Side-chain mutations in a minibinder against Endonuclease V

The target was Endonuclease V from Rhodotorula, with the sequence: MAAPDPGLVAQWTADQLRQAALACFDDDDDLPFAAARASTTTLLPRAHPLAPTVHREDVDRLDVAGLDTVAGVDISFRDRSGDEGVAVLAVLSFPELKLVASFSRTVSLASTPYVHSYLSFREAHFFVDLVDELRRTRPDVPVPQVLFVDGNGRWHPRQAGSAVAVGVETGLPTVGIAKEFHPLHSPSLDSTSSSHSSPNDPPPFPTDYLTSQRGMRAACQALLQQRGDWLGLAPPSSTEHWGAALLSSPSRNAQNPIFVSPGHRLSLETSVRLALACTREGKIPEPVRVADRLGREEARKLWPRG

The starting design was a 70-residue minibinder with the sequence: MIDFTVDYFARDKDGKETPITAEEVAAVMAFPALSGMRIRLDDNGEPVTEAEAVNPETSPAKSLIAIIRF

Folding the sequences together gives this model.
């Protein structure tokens, strides 16, 4: 793929910094549902001084009183080029998680280059357009109180993942749901002390879990034991958690986490609880899972032979 | 859309800020994570949002600074 114009990247950077400055990564005072309270989260004892702290949610007491309508957005692509797809907004009731309304659009992404960490410029405006369509054409449908966005939110180099972009532009509370870990830390330089371990010592706990997908997978496998367990994700420059690696699946055999981060008007802790409250099958919250399913069904109709 | 501007600088270890070009911003922003974002007063007493990032591929003594004004 050809390198994009430096002027375009500079403008996109300015747009992302604007979005991050406008975003709210705390629970807004006027949320129409109960925000998370720290009293229902347990911090597990560390097995090792360098191990990350495991947070454990009480999944039987996910207080989301007042929540009745949620939504999810996703794009299903025609093929591996990623140049065409179907963007979907799925509106679901809560707690039933039943489809109330859906909107879809055939979309072209070919005019916008892919640049790492600038994915939102390819996708986010389609999700904003679907929310605008809901508002214009179906005022009888309740406005989603939370929008789940396929992709990252605050967990992003400039705190401006797709869920941030969508939240700021729509004004809705948003949560980013990513299926893969995207490291913000560079791999550490080779430590001169790494060869000082005694050959008789047990292997140390991986301390580089934030630098790679393999390290994150290993840390999650070692530390996350039940639905509702999560690791906080801090960027290189702060001890504040911008995201979470969350074990959301009800099945013991499904051990891969999802990666949750706030987009707008929500704290990380509330975002984690909302993701858990909306998960029924597998690891993916129902609003995103349904949007993905509807998009793939429509893509199959539009492009029956891959 | 809310109108805004962004001005970019490189800040050295002594705190000196030098304006940087769009090409320099594009090169830096491909790599570094944002290290902080805060509201402060500028020299005229007006609030601005300051974002700071470090580019690991340039001299380790420099940060990228973005000043956002609404």
């Amino acid at each position: 793929m050809a390198a994009p114009d430096p002027g375009l990247v500079a403008q996109w950077t300015a747009d992302q910094l604007r979005q991050a400055a406008l975003a709210c990564f705390d629970d807004d005072d006027d949320l129409p549902f109960a925000a998370a309270r720290a009293s229902t989260t347990t911090l597990l004892p560390r097995a090792h001084p360098l191990a990350p702290t495991v947070h454990r949610e009480d999944v039987d007491r996910l207080d989301v009183a007042g929540l009745d309508t949620v939504a999810g957005v996703d794009i299903s692509f025609r093929d591996r080029s990623g140049d065409e797809g179907v963007a979907v907004l799925a509106v679901l009731s809560f707690p039933e998680l039943k489809l109330v309304a859906s909107f879809s659009r055939t979309v072209s992404l070919a005019s916008t280059p892919y640049v790492h960490s600038y994915l939102s410029f390819r996708e986010a405006h389609f999700f904003v357009d679907l929310v605008d369509e809901l508002r214009r054409t179906r005022p009888d449908v309740p406005v989603p109180q939370v929008l789940f966005v396929d992709g990252n939110g605050r967990w992003h180099p400039r705190q401006a993942g797709s869920a941030v972009a969508v939240g700021v532009e729509t004004g809705l509370p948003t949560v980013g749901i990513a299926k893969e870990f995207h490291p913000l830390h560079s791999p550490s330089l080779d430590s001169t002390s790494s060869s000082h371990s005694s050959p008789n010592d047990p292997p140390p706990f991986p301390t580089d879990y934030l630098t790679s997908q393999r390290g994150m997978r290993a840390a999650c496998q070692a530390l996350l034991q039940q639905r509702g367990d999560w690791l906080g994700l801090a960027p290189p420059s702060s001890t504040e958690h911008w995201g979470a690696a969350l074990l959301s699946s009800p099945s013991r055999n499904a051990q891969n986490p999802i990666f949750v981060s706030p987009g707008h008007r929500l704290s990380l802790e509330t975002s984690v609880r909302l993701a858990l409250a909306c998960t029924r099958e597998g690891k993916i919250p129902e609003p995103v899972r349904v949007a993905d399913r509807l998009g793939r069904e429509e893509a199959r109709k539009l492009w029956p032979r891959g | 859309m809310i109108d805004f501007t962004v001005d970019y600088f490189a800040r050295d270890k002594d705190g000196k800020e030098t304006p940087i070009t769009a090409e320099e911003v594009a090169a830096v922003m491909a790599f570094p994570a944002l290290s902080g974002m805060r509201i402060r007063l500028d020299d005229n007493g007006e609030p601005v949002t300051e974002a700071e990032a470090v580019n690991p591929e340039t001299s380790p003594a420099k940060s990228l600074i973005a000043i956002i004004r609404f």

All structures, and the effect of every mutation on binding, were inferred from computational predictions rather than measured.

The first design carried F4→L, which was predicted to be highly detrimental to binding. In the starting binder, F4 lay in a loop and rested against A14 and R18 on a target helix. With leucine there, the binder could not be placed reliably on the target, suggesting that a smaller, branched side chain could not stand in for the broad aromatic ring. The starting sequence remained the working design.

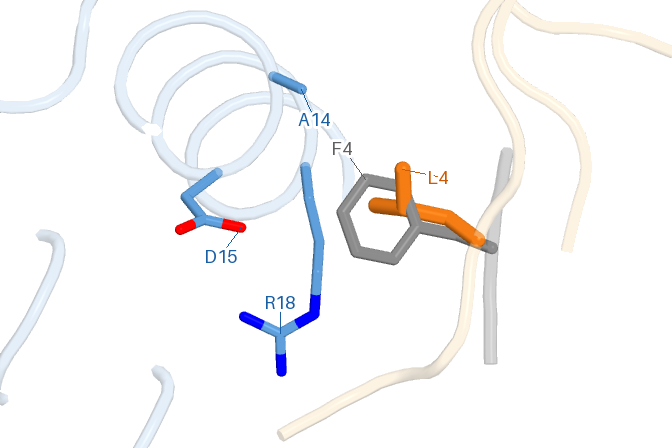
F4→L laid onto the earlier pose, with the old side chain in gray, the new one in orange, and target residues A14, D15 and R18 in blue. These views use one predicted model apiece and draw its polar contacts as dashes; the text goes by what most predictions agree on, which may be fewer bonds.

Against the target, I68→Y made for a worse binder in the prediction. I68, on the binder's fifth strand, had made a nonpolar contact with target L17, whereas the variant's binding position was uncertain. Tyrosine may have been too bulky or too polar for this spot, and isoleucine was retained.

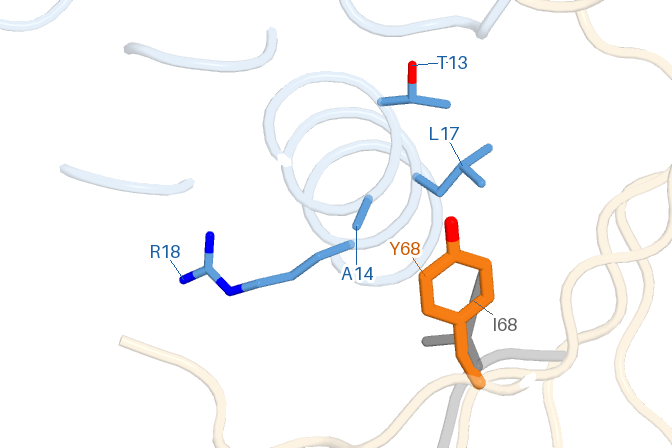
I68→Y laid onto the earlier pose, beside target residues T13, A14, L17 and R18.

Predicted affinity after L34→S stood roughly level with that of the working design. The binder's loop residue L34 had lain against target R158, its backbone hydrogen-bonded to target S237 and to the backbone of P157. Serine instead touched and hydrogen-bonded to S237. Nearby, the backbone of binder S35 gained a hydrogen bond to target Q159, while binder A33 lost contact with target P236. The loop appeared to have exchanged comparable interactions, and the mutation was not kept.

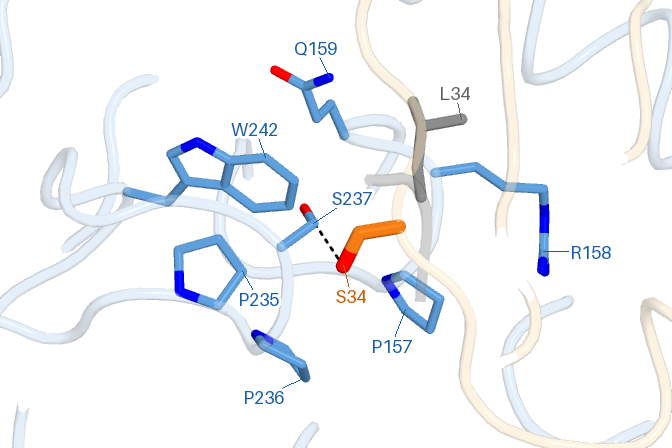
L34→S among target residues including P157, R158, Q159 and S237.

According to the prediction, I2→Q made the binder neither appreciably better nor worse at holding the target. I2, in the binder's N-terminal loop, had touched target L22. Glutamine found no lasting partner, although binder L34 gained contact with target L17. The lost contact was perhaps minor or compensated, and I2 stayed.

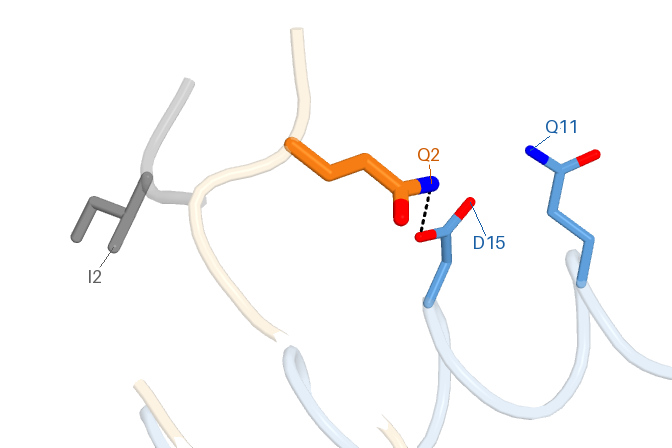
I2→Q near target residues Q11 and D15, with the old binder laid onto the new pose.

The next design introduced A33→S, and the computed outcome for binding was essentially no change. Alanine in this binder loop had sat against target P236, whereas serine only grazed P157. Elsewhere, binder F4, Y8 and F70 gained packing against target D15, A14 and R18, respectively. These shifts brought no evident net advantage, and the mutation was set aside.

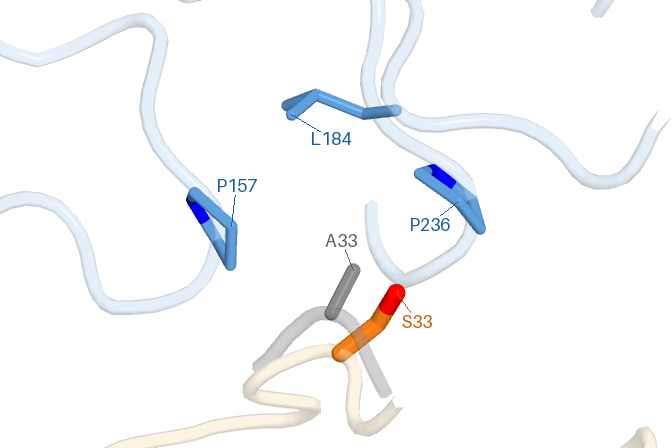
A33→S with target residues P157, L184 and P236.

For binding to the target, N55→L was predicted to be beneficial. Neither residue at this binder loop position made a persistent contact with the target, and binder I2 and M29 lost their respective contacts with target L22 and R18. The contacts therefore did not explain the gain. N55→L entered the working design.

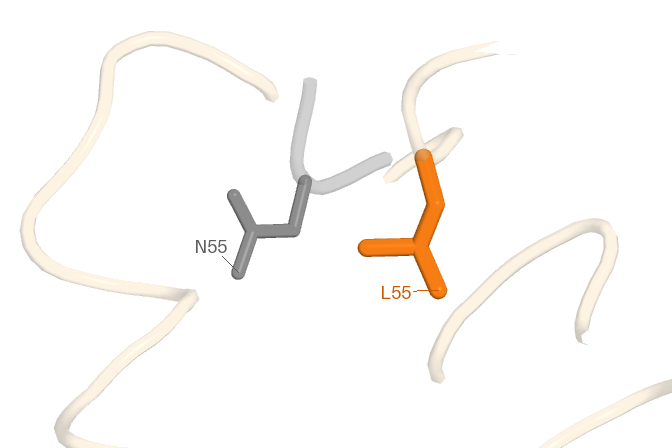
N55→L, with no target residue close enough to be drawn.

On this background, P32→I made for a far worse predicted binder. The binder's loop residue P32 had only brushed target P157, yet its replacement left no dependable bound arrangement. So light a contact hardly accounted for the loss. Proline's rigidity may have supported the loop in this particular sequence, and the mutation was not adopted.

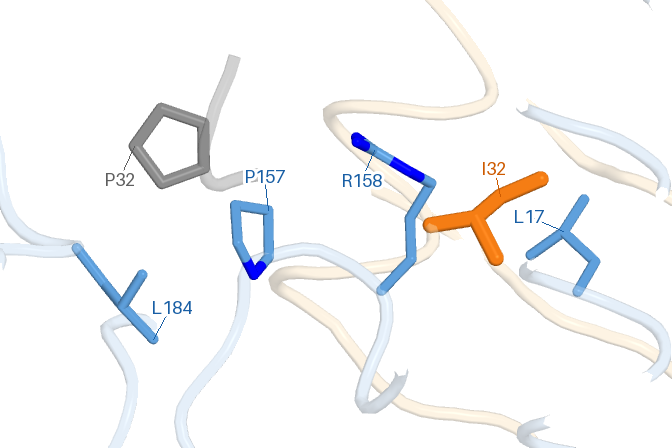
P32→I laid onto the earlier pose, near target residues L17, P157, R158 and L184.

Modelled affinity after V25→F stood far above that of the working design. V25, on the binder's first helix, had touched target A10 at the start but by now had no consistent partner. Phenylalanine reached target T13, and binder I2, E23 and A33 gained contacts with target L22, A10 and P157, respectively. The larger ring plausibly bridged a gap between the helices and helped seat the wider interface. V25→F was carried forward.

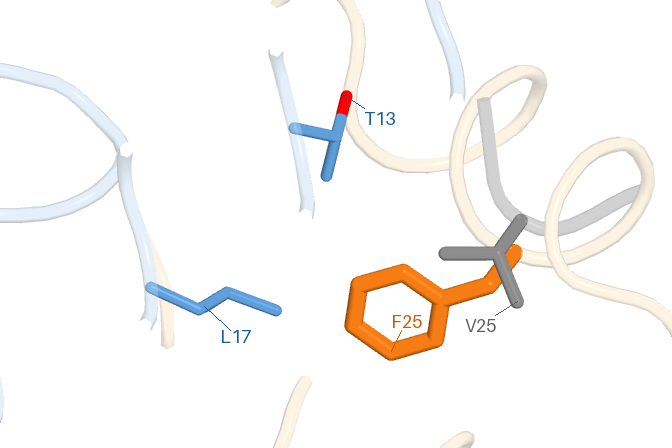
V25→F with target residues T13 and L17.

P32→I was then tried with F25 present and, according to the prediction, made the binder better at holding the target. Isoleucine, like proline, only skimmed target P157. Binder M37 gained contact with target Q159, while the backbones of binder L34 and S35 lost their hydrogen bonds to target S237. Since V25→F alone distinguished the two backgrounds, F25 may have anchored the binder enough for the loop to rearrange favorably. P32→I joined the working design.

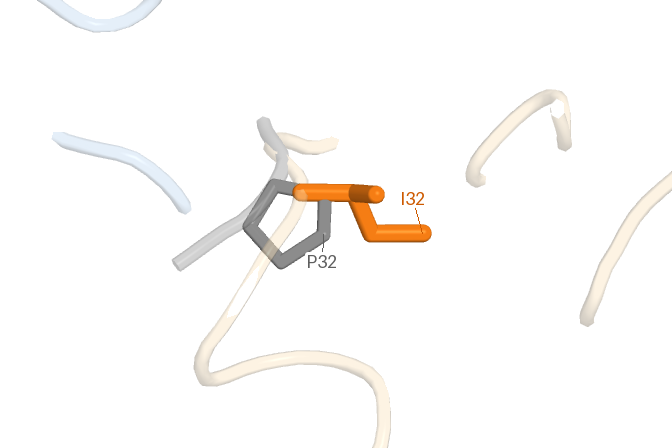
P32→I, with no target residue near enough to be shown.

The following design introduced M29→L, and the outcome was a decline in predicted binding. At this stage M29, on the binder's first helix, lay against target R158 and hydrogen-bonded to it through its own backbone. Leucine preserved the bond but lost the packing. Methionine's longer, more flexible side chain probably fitted better along the arginine, and it was retained.

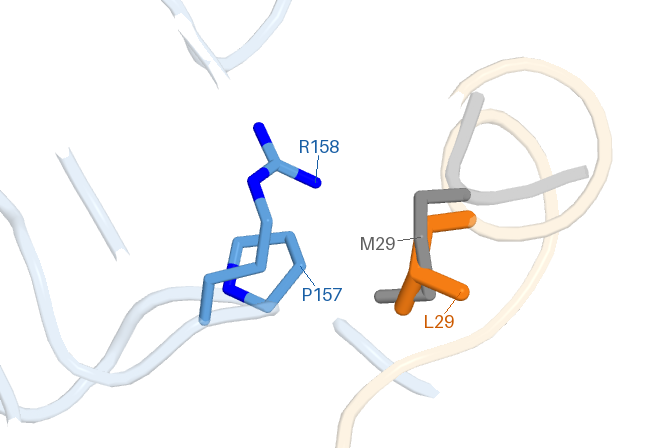
M29→L with target residues P157 and R158.

For modelled binding, I39→K was beneficial. I39, on the binder's third strand, had made no sustained contact with the target. Lysine hydrogen-bonded to the backbone of target A21, and binder I68 also came to rest against that alanine. Carbonyl groups near the end of a helix often lack partners within it, which may explain why a long hydrogen-bond donor suited this site. The mutation was kept.

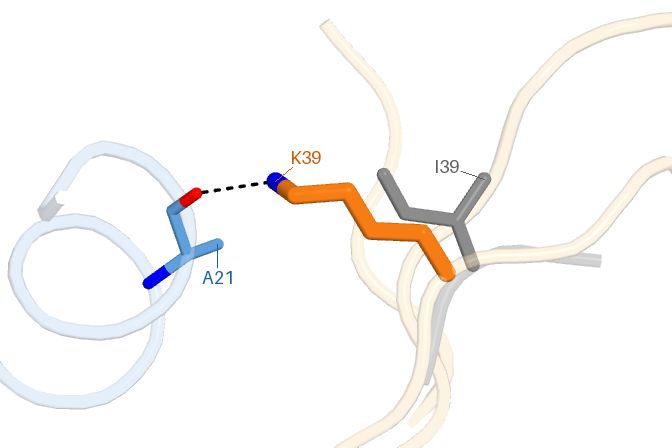
I39→K with target residue A21.

Against the target, F4→Y made for a binder of essentially unchanged predicted strength. Tyrosine preserved the ring's contacts with target A14 and R18 and added a hydrogen bond to D15. The ring thus seemed to be the important feature, with the new bond perhaps only repaying the cost of displacing water. The working design kept F4.

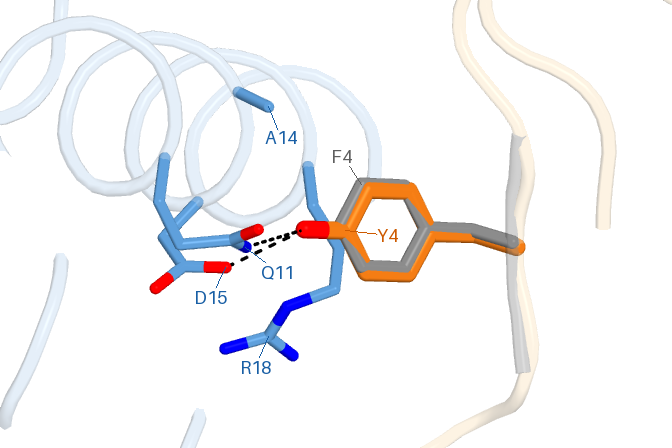
F4→Y with target residues Q11, A14, D15 and R18.

Computed affinity after F4→D stood far below that of the working design. The ring that had covered target A14 and R18 was gone, and no credible complex emerged. Although aspartate could in principle pair with R18, it offered little nonpolar surface and may have been repelled by target D15. Together with the leucine and tyrosine variants, this pointed to a need for an aromatic residue, and the mutation was discarded.

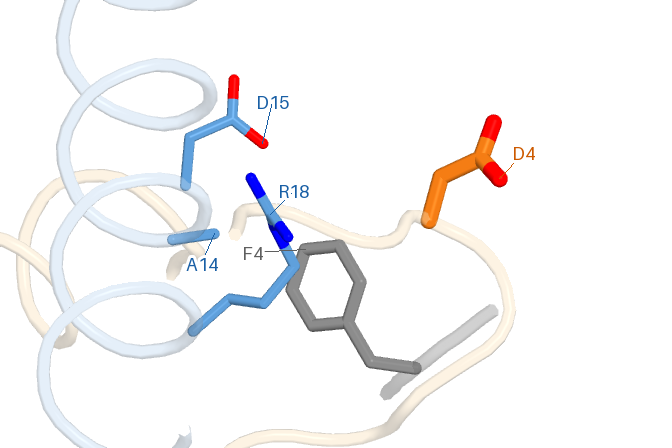
F4→D laid onto the earlier pose, beside target residues A14, D15 and R18.

According to the prediction, A61→V left the binder about as able to hold the target as before. Neither alanine nor valine in this binder loop engaged the target steadily, so the added bulk presumably had nothing to act on. The mutation was not carried forward.

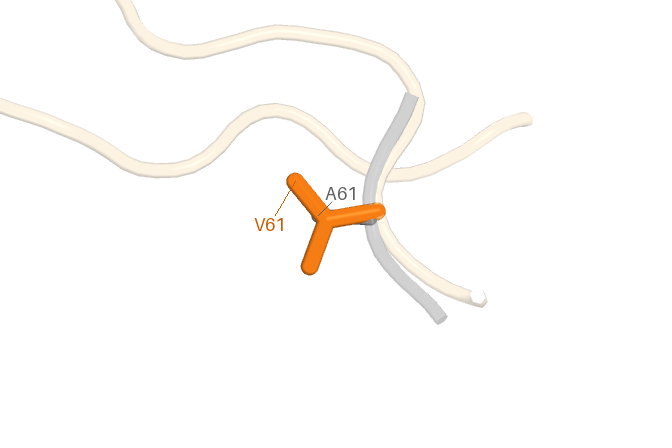
A61→V, with no target residue close enough to be drawn.

The best design overall combined V25→F + P32→I + I39→K + N55→L and was predicted to bind far better than the starting design, with a confidently modelled interface. Its sequence was: MIDFTVDYFARDKDGKETPITAEEFAAVMAFIALSGMRKRLDDNGEPVTEAEAVLPETSPAKSLIAIIRF

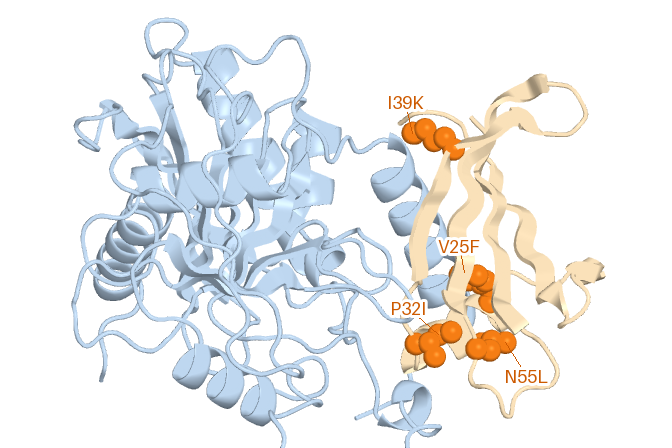
The whole final complex, with the target in pale blue, the binder in pale orange, and the side chains that differ from the start as orange spheres.

Taken together, the predictions favored a largely nonpolar binder face along the target's helical stretch from P6 to L22. On the binder, this meant an aromatic ring at position 4 against target A14 and R18, phenylalanine at 25 against target T13, and isoleucine at 68 against target L17 and A21. Binder V6, Y8, A26, M37 and F70 extended this face but were never varied, and lysine at 39 supplied a donor for the backbone of target A21. Beside the target's P157 and R158 loop, the predictions favored methionine at binder position 29 and, only once F25 was present, isoleucine at 32. Leucine at 55 was favored for reasons the contacts did not reveal, while positions 2, 33, 34 and 61 tolerated the substitutions tried. The changes to avoid, by the same predictions, were removing the ring at 4, placing tyrosine at 68, shortening 29 to leucine, and putting isoleucine at 32 without phenylalanine at 25.